# Design review: a nanobody against HmuV

The target was the hemin import ATP-binding protein HmuV from Puniceicoccales.

Target sequence: MLCADKVSFSYGRRTVVDNVSLAVEPGKVIAILGPNGAGKTSLFRLLSGGEEPEEGTVTLDGKPLKSFAAEALARRRSVLPQTSQLGFNFTVREVVEMGRLPHARVDKSVDEEAVVEQAMAQADIGNFAERHFLSLSGGERQRVHLARCLAQVWPGDSTPAESRYLLLDEPTNNLDISHQHTCLREARLLATKGVGVACILHDFNLALAYADTCVVLFDGMVRASGTVATALTAEVISDVFGVEATMIEHEGQRVLVTLARPD

Starting nanobody, numbered sequentially along the chain: QVQLQESGGGLVQPGGSLRLSCAASGRLSLIVAMSWFRQAPGKEREFVATASRIGDRTFYADSVQGRFTVSRDNAKNTVYLQMNSLKPEDTAVYYCAILIFDGARGLYDYWGQGTQVTVSS

Predicted complex (target, then binder):
Amino acid sequence: MLCADKVSFSYGRRTVVDNVSLAVEPGKVIAILGPNGAGKTSLFRLLSGGEEPEEGTVTLDGKPLKSFAAEALARRRSVLPQTSQLGFNFTVREVVEMGRLPHARVDKSVDEEAVVEQAMAQADIGNFAERHFLSLSGGERQRVHLARCLAQVWPGDSTPAESRYLLLDEPTNNLDISHQHTCLREARLLATKGVGVACILHDFNLALAYADTCVVLFDGMVRASGTVATALTAEVISDVFGVEATMIEHEGQRVLVTLARPD
Amino acid sequence: QVQLQESGGGLVQPGGSLRLSCAASGRLSLIVAMSWFRQAPGKEREFVATASRIGDRTFYADSVQGRFTVSRDNAKNTVYLQMNSLKPEDTAVYYCAILIFDGARGLYDYWGQGTQVTVSS
């Protein structure tokens, strides 16, 4: 389990994460939600090991995250940051293959080509696997980096001794709606195979559709948490985002609707 | 936090040779690839050569194939570019770049300041 326990972090005098706890559980999807400036990206960096908390701890299977060698941590979690820029002009296939490098010396008989092909198919990029990365649109580049992340934490056919984690910062940004659903469906598929997934999302309905649990941040603190059914309510969204919201049901699925304010 | 130091550039006559080196230092994690790029005046930056950990491969731009050799010393985190049979068309600023896994950013690249190579008669 990847856990943040009562973590705090500040930029100078400005506290951006204040006494926050959450757990990324193997086999589940947790959505991190909140308005801009609520602390989502800073919390994500604490979870991924990009920043150390000033108070509290981040642990991976009970061990402090800072105790892991970088290569060992790369075998245990992949990170899709909010912006993914790569100035190297590799082919699409080569970028996805990079996700397998942490495993090259420890995995004995994995069919590496098959893992890469599956990851490219899941991200819908197989048709341009031989194109150069820098010739792609921003949305296409995002899907290539997603495929790299999927390949990096691919769980294998046997029960792994140690769980793996997929950490996604706004993975649906710059994607059309079809690819937004593809992205989250593939993250959900990895979760059904025992991968723990955390994702920052802006679309509440994608969180309702694809996440098991959520954390709603406001001013660097947890405003609501729990199952999406109990924590992601019209009342919480109206309060946190300052909009008028209502919950409806369509074909057995809950859908959150925001309304234009008359004034 | 990551620094790249290029060396070995200079002035050489057509047909001559130069050897560039680039040492990486600072907070390094898993280095995926070390590469050379170049930019001639008035042109876009172009790929020259890569030493990749993917399959332990090297590969080259068509314009330098057979004349340039890239190699790396993993113990020193250093990449080299041996340039033979130099032509005036090889005149450019040569940039070193590395690609690493970074804990907060995932896969991330770093670029050097560049070193001038001039081939003139």

All structures here were modelled, and their effects on binding were computed rather than measured.

## Design 1: arginine 53 to tyrosine, leucine 107 to isoleucine

Predicted binding was essentially unchanged, so the starting nanobody remained the incumbent. In CDR2, Arg53 had rested against target Leu101, near the like-charged target Arg105. Tyrosine removed that charge but made no stable contact, so the effects may have cancelled. In CDR3, Ile107 kept leucine's contacts with target Met98 and Arg148.

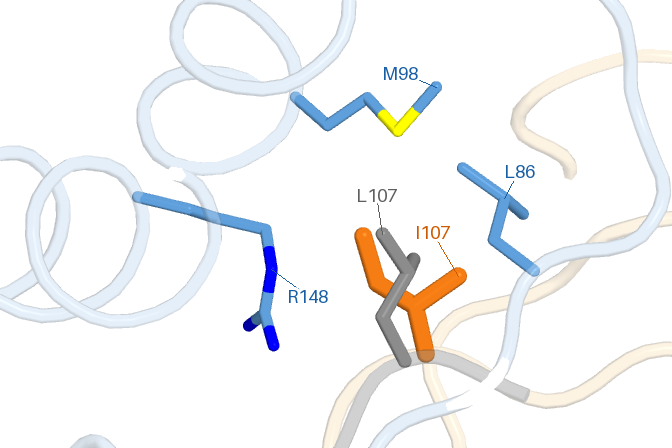
Leucine 107 to isoleucine beside target Leu86, Met98 and Arg148, with the old side chain gray, the new one orange and target residues blue. Throughout, dashed lines are the polar contacts of just the one model drawn; some don't hold up in repeat predictions, and the text doesn't count them.

## Design 2: serine 29 to aspartate

This CDR1 change was predicted to strengthen binding, and the design became the incumbent. Serine had only grazed target Ala70, whereas aspartate settled against it. With no new salt bridge, the longer reach was a likelier explanation than the charge.

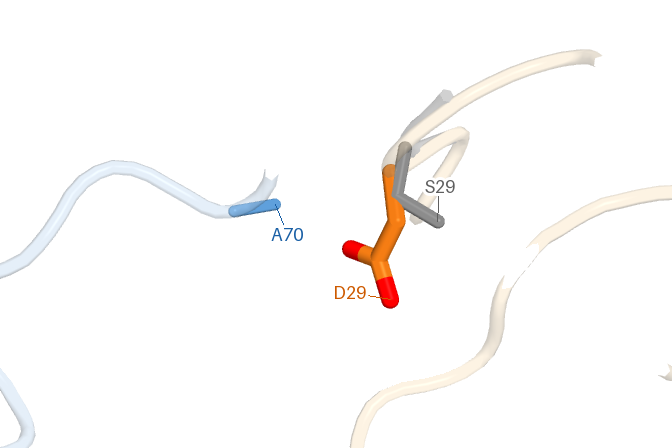
Serine 29 to aspartate, with target Ala70.

## Design 3: aspartate 109 to glutamate

Lengthening this CDR3 acid left predicted binding about the same, and the incumbent stayed. Both acids touched target Phe88 and hydrogen-bonded to the backbone of target Gly87. Glutamate also reached target Leu86, but small gains may have been offset by the loss of binder Arg57's salt bridge to target Glu97.

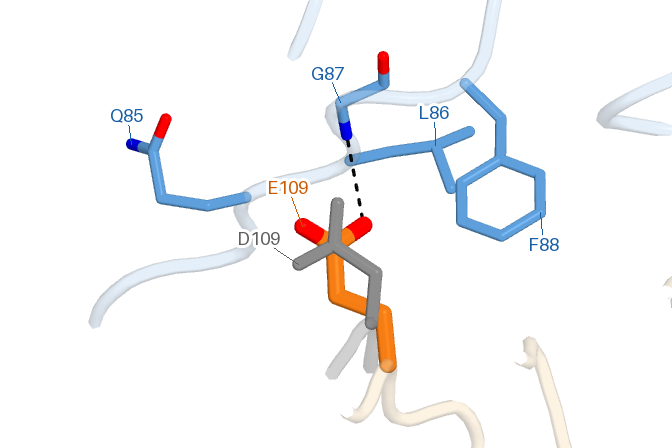
Aspartate 109 to glutamate, with target Gln85, Leu86, Gly87 and Phe88.

## Design 4: isoleucine 54 to asparagine, glycine 103 to arginine

Predicted binding hardly moved, and neither change was kept. In CDR3, Arg103 replaced faint contacts with packing against target Gly49 and Leu73 and hydrogen bonds to target Ser48 and Phe68. In CDR2, however, polar Asn54 gave up isoleucine's contacts with target Glu97 and Met98. One loop plausibly lost what the other gained.

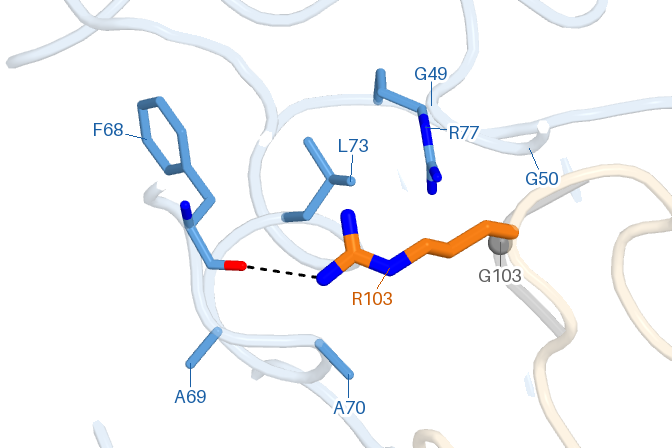
Glycine 103 to arginine, with target Gly49, Phe68 and Leu73.

## Design 5: leucine 30 to arginine, phenylalanine 59 to leucine, glycine 103 to glutamine, alanine 104 to serine

The combination was predicted to destabilize the complex greatly and was dropped. Arg30 in CDR1 stayed against target Glu71 but lost leucine's nonpolar contact with target Pro102. Ser104 loosened contact with target Gly50, and Gln103 met target Ala70 while binder Asp29 left it. Binder position 59 remained marginal. Lost packing was a possible cause, though no single change could be blamed.

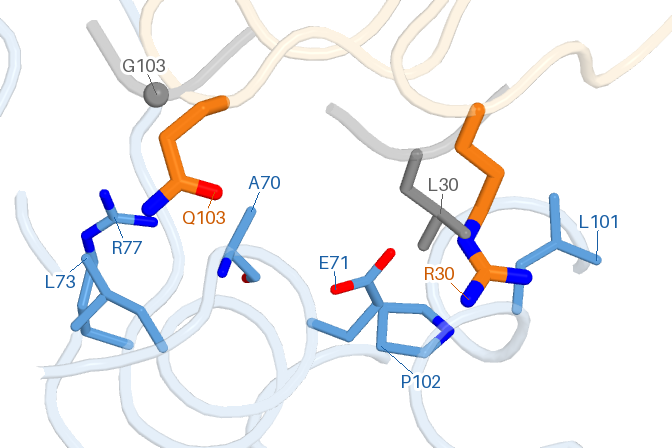
Glycine 103 to glutamine and leucine 30 to arginine, with target Ala70, Glu71 and Pro102.

## Design 6: alanine 97 to valine, glycine 106 to serine

These CDR3 changes were computed to be unfavorable, and the incumbent held. Val97 touched target Phe88 as alanine had, while Ser106 added hydrogen bonds to target Arg148 and the backbone of target Val79. The contacts did not explain the decline, although the loop may have needed glycine's flexibility.

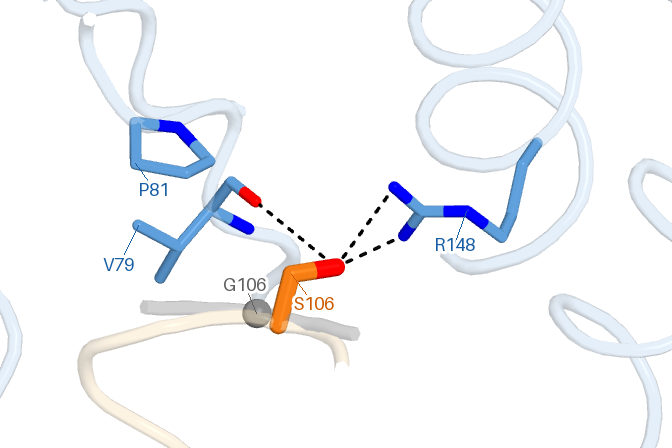
Glycine 106 to serine, with target Val79 and Arg148.

## Design 7: aspartate 29 to phenylalanine, phenylalanine 101 to leucine

Predicted binding was improved, making this the incumbent. Phe29 still lay against target Ala70, and Leu101 in CDR3 still met target Pro102, both suitable partners for nonpolar side chains. Binder Ala33 gained target Phe90, but binder Leu30 and Arg57 lost target Glu71 and Glu97, respectively. The source of the gain was unclear.

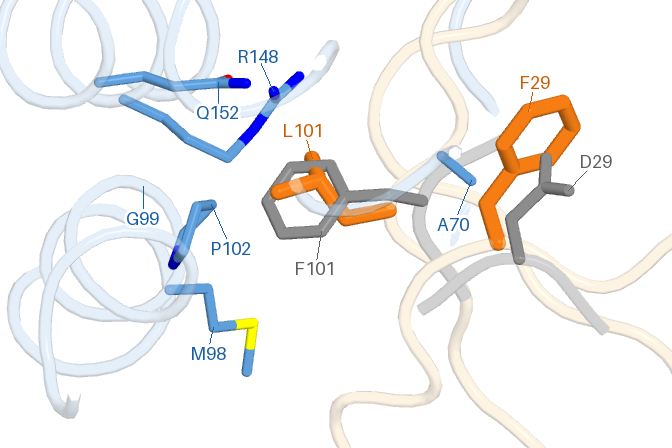
Phenylalanine 101 to leucine and aspartate 29 to phenylalanine, with target Pro102 and Ala70.

## Design 8: serine 35 to glycine, leucine 101 to lysine

Predicted binding was weaker, so the pair was discarded. Removing the side chain at CDR1 position 35 left little contact with target Phe88. Lys101 kept target Pro102 and hydrogen-bonded to target Gln152, but brought a positive charge near target Arg148. Either lost packing or repulsion could have been responsible.

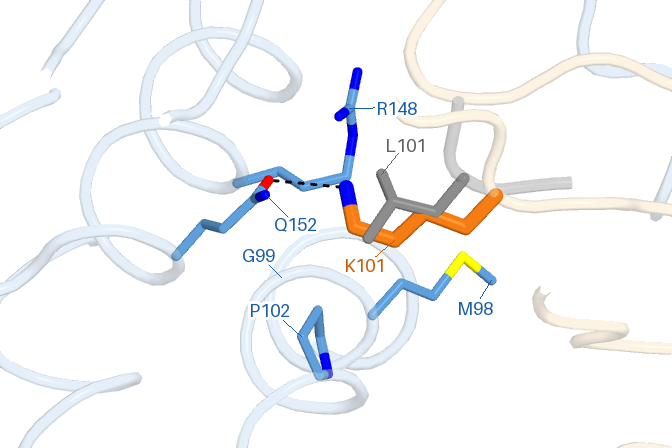
Leucine 101 to lysine, with target Pro102, Arg148 and Gln152.

## Design 9: leucine 101 to proline

This lone change was predicted to weaken binding sharply and was not kept. Leucine had rested against target Pro102, but with proline the nanobody could not be placed reliably. Proline restricts the backbone and lacks an amide hydrogen, so it may have distorted CDR3.

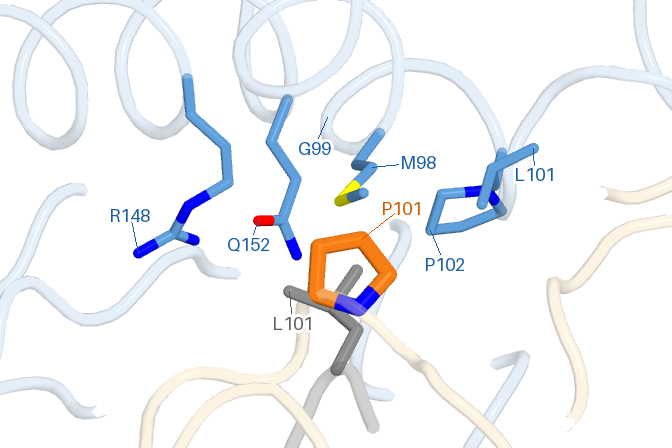
Leucine 101 to proline, with target Met98, Pro102 and Arg148.

## Design 10: phenylalanine 29 to aspartate, leucine 30 to isoleucine

These CDR1 changes were predicted to stabilize the complex and formed the next incumbent. The restored Asp29 kept contact with target Ala70, while position 30 moved from target Leu101 and Pro102 to target Glu71 and Ala74. Binder Arg27 gained hydrogen bonds to the backbone of target Gly49 and Gly50, and binder Gly103 gained one to target Ser48. Branched isoleucine may have reseated the loop, but it was not tested alone.

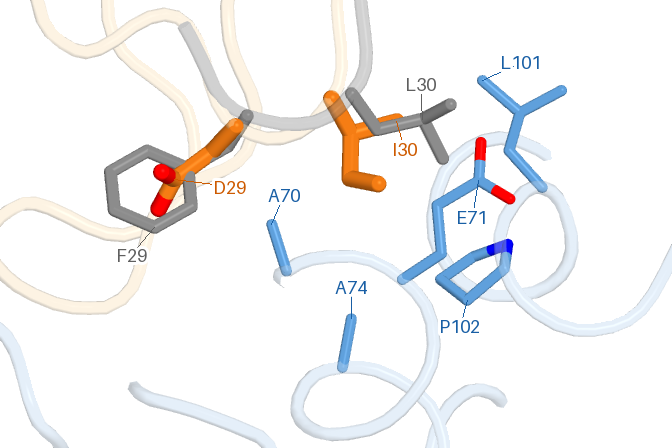
Leucine 30 to isoleucine and phenylalanine 29 to aspartate, with target Ala70, Glu71, Ala74 and Pro102.

## Design 11: isoleucine 30 to tyrosine, serine 52 to isoleucine, leucine 101 to tryptophan, leucine 107 to tyrosine

Predicted binding was greatly reduced, and the incumbent stood. No trustworthy bound arrangement emerged, so new contacts could not be read. All four side chains had grown, including those facing target Ala74, Pro102 and Met98, which suggested crowding without locating it.

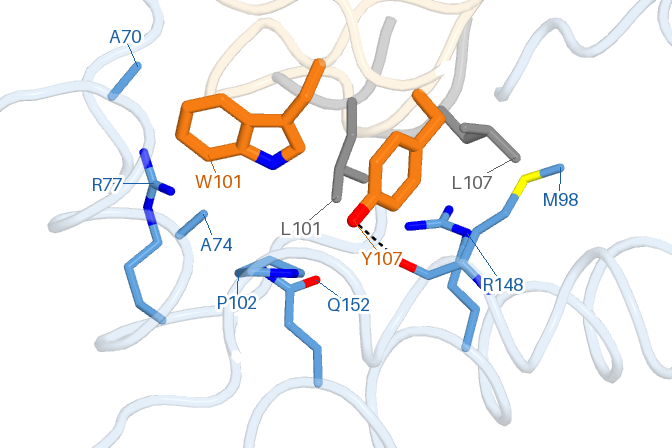
Leucine 107 to tyrosine and leucine 101 to tryptophan, with target Met98, Pro102 and Arg148.

## Design 12: leucine 99 to glutamate, glycine 103 to valine, tyrosine 108 to glutamine, aspartate 109 to glutamate

This CDR3 set was computed to be favorable and became the incumbent. Val103 nestled against target Ala70, Leu73 and Ala74, a nonpolar patch suited to valine, and its backbone hydrogen-bonded to target Arg77. Glu109 kept the bond to target Gly87.

There were losses too. Glu99 largely surrendered leucine's contacts with target Leu86, Phe88, Phe90 and Met98, and Gln108 lost tyrosine's hydrogen bond to target Gln85. Meanwhile, binder framework residues Phe37 and Phe47 reached target Gly87 and Phe88, respectively. The benefit may have come from this overall reseating and could not be assigned to one change.

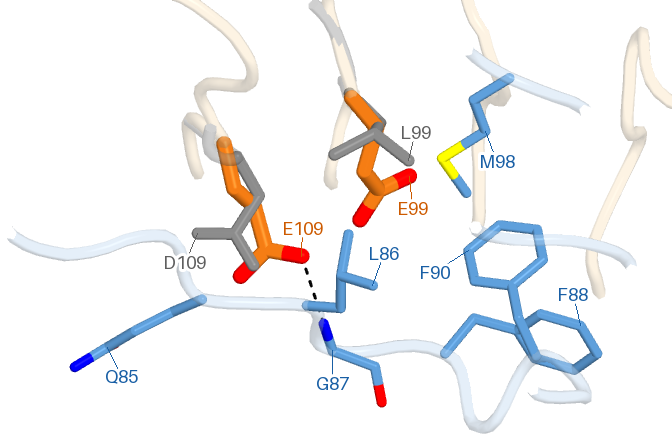
Aspartate 109 to glutamate and leucine 99 to glutamate, with target Leu86, Gly87, Phe88 and Met98.

## Design 13: phenylalanine 59 to lysine, glutamate 99 to asparagine, alanine 104 to glutamine, leucine 107 to aspartate

Predicted binding was much weaker, and nothing was carried forward. Lys59 in CDR2 traded aromatic contact with target Phe88 for a salt bridge to target Glu94. Asn99 reached target Phe90, but Gln104 lost the backbone hydrogen bond to target Ser48. Asp107 lost both the bond to target Ser84 and contact with target Arg148, leaving a charge against nonpolar target Leu86 and Met98. Those costs probably outweighed the gains.

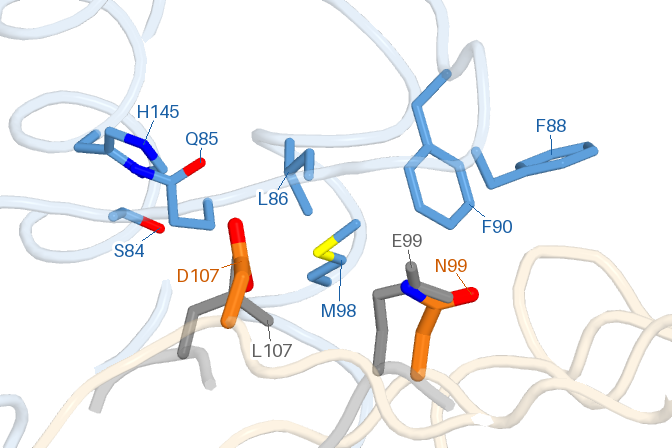
Leucine 107 to aspartate and glutamate 99 to asparagine, with target Ser84, Leu86, Phe90 and Met98.

## Design 14: isoleucine 54 to arginine, glutamate 99 to leucine, arginine 105 to asparagine, leucine 107 to glutamate

Together these were predicted to destabilize the complex severely, leaving the incumbent in place. Arg54 and Glu107 formed salt bridges with target Glu97 and Arg148, respectively, but both abandoned target Met98. Leu99 recovered its nonpolar contacts, while binder Phe37 and Phe47 lost theirs. Asn105 hydrogen-bonded to target Arg45 instead of Gly50. Charge pairing apparently did not repay the lost packing.

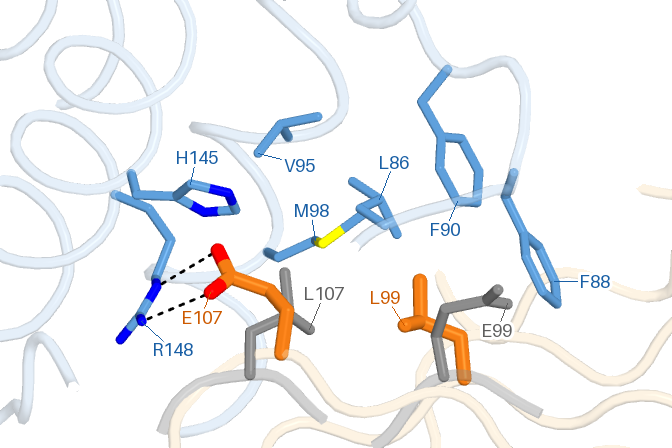
Leucine 107 to glutamate and glutamate 99 to leucine, with target Phe88, Met98, His145 and Arg148.

## The final design and what the target wants

Design 12 was the best overall, with a confidently modelled interface and far stronger predicted binding than the start. It carried the new residues Asp29, Ile30, Glu99, Leu101, Val103, Gln108 and Glu109.

Final sequence: QVQLQESGGGLVQPGGSLRLSCAASGRLDIIVAMSWFRQAPGKEREFVATASRIGDRTFYADSVQGRFTVSRDNAKNTVYLQMNSLKPEDTAVYYCAIEILDVARGLQEYWGQGTQVTVSS

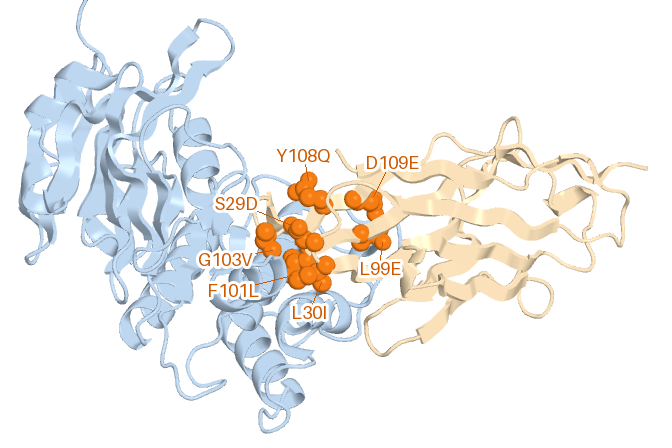
The final complex, with the target pale blue, the binder pale orange and side chains that differ from the start as orange spheres.

The predictions favored aliphatic side chains at binder positions 30, 32, 54, 101 and 107, covering target Met98, Leu101 and Pro102. The best design also placed binder Val103 on target Ala70, Leu73 and Ala74, and binder Phe47 and Phe59 around target Phe88. Binder position 29 did better with more reach than serine offered. Polar anchors came from binder Arg57 to target Glu94, an acid at binder position 109 to target Gly87, and the CDR3 backbone to target Ser48, Arg77 and Ser84.

The clearest thing to avoid was proline at binder position 101. Less certainly, because the changes came in groups, the predictions disfavored lysine there, acids at 107, enlarging several interface side chains at once, and trading nonpolar packing for salt bridges.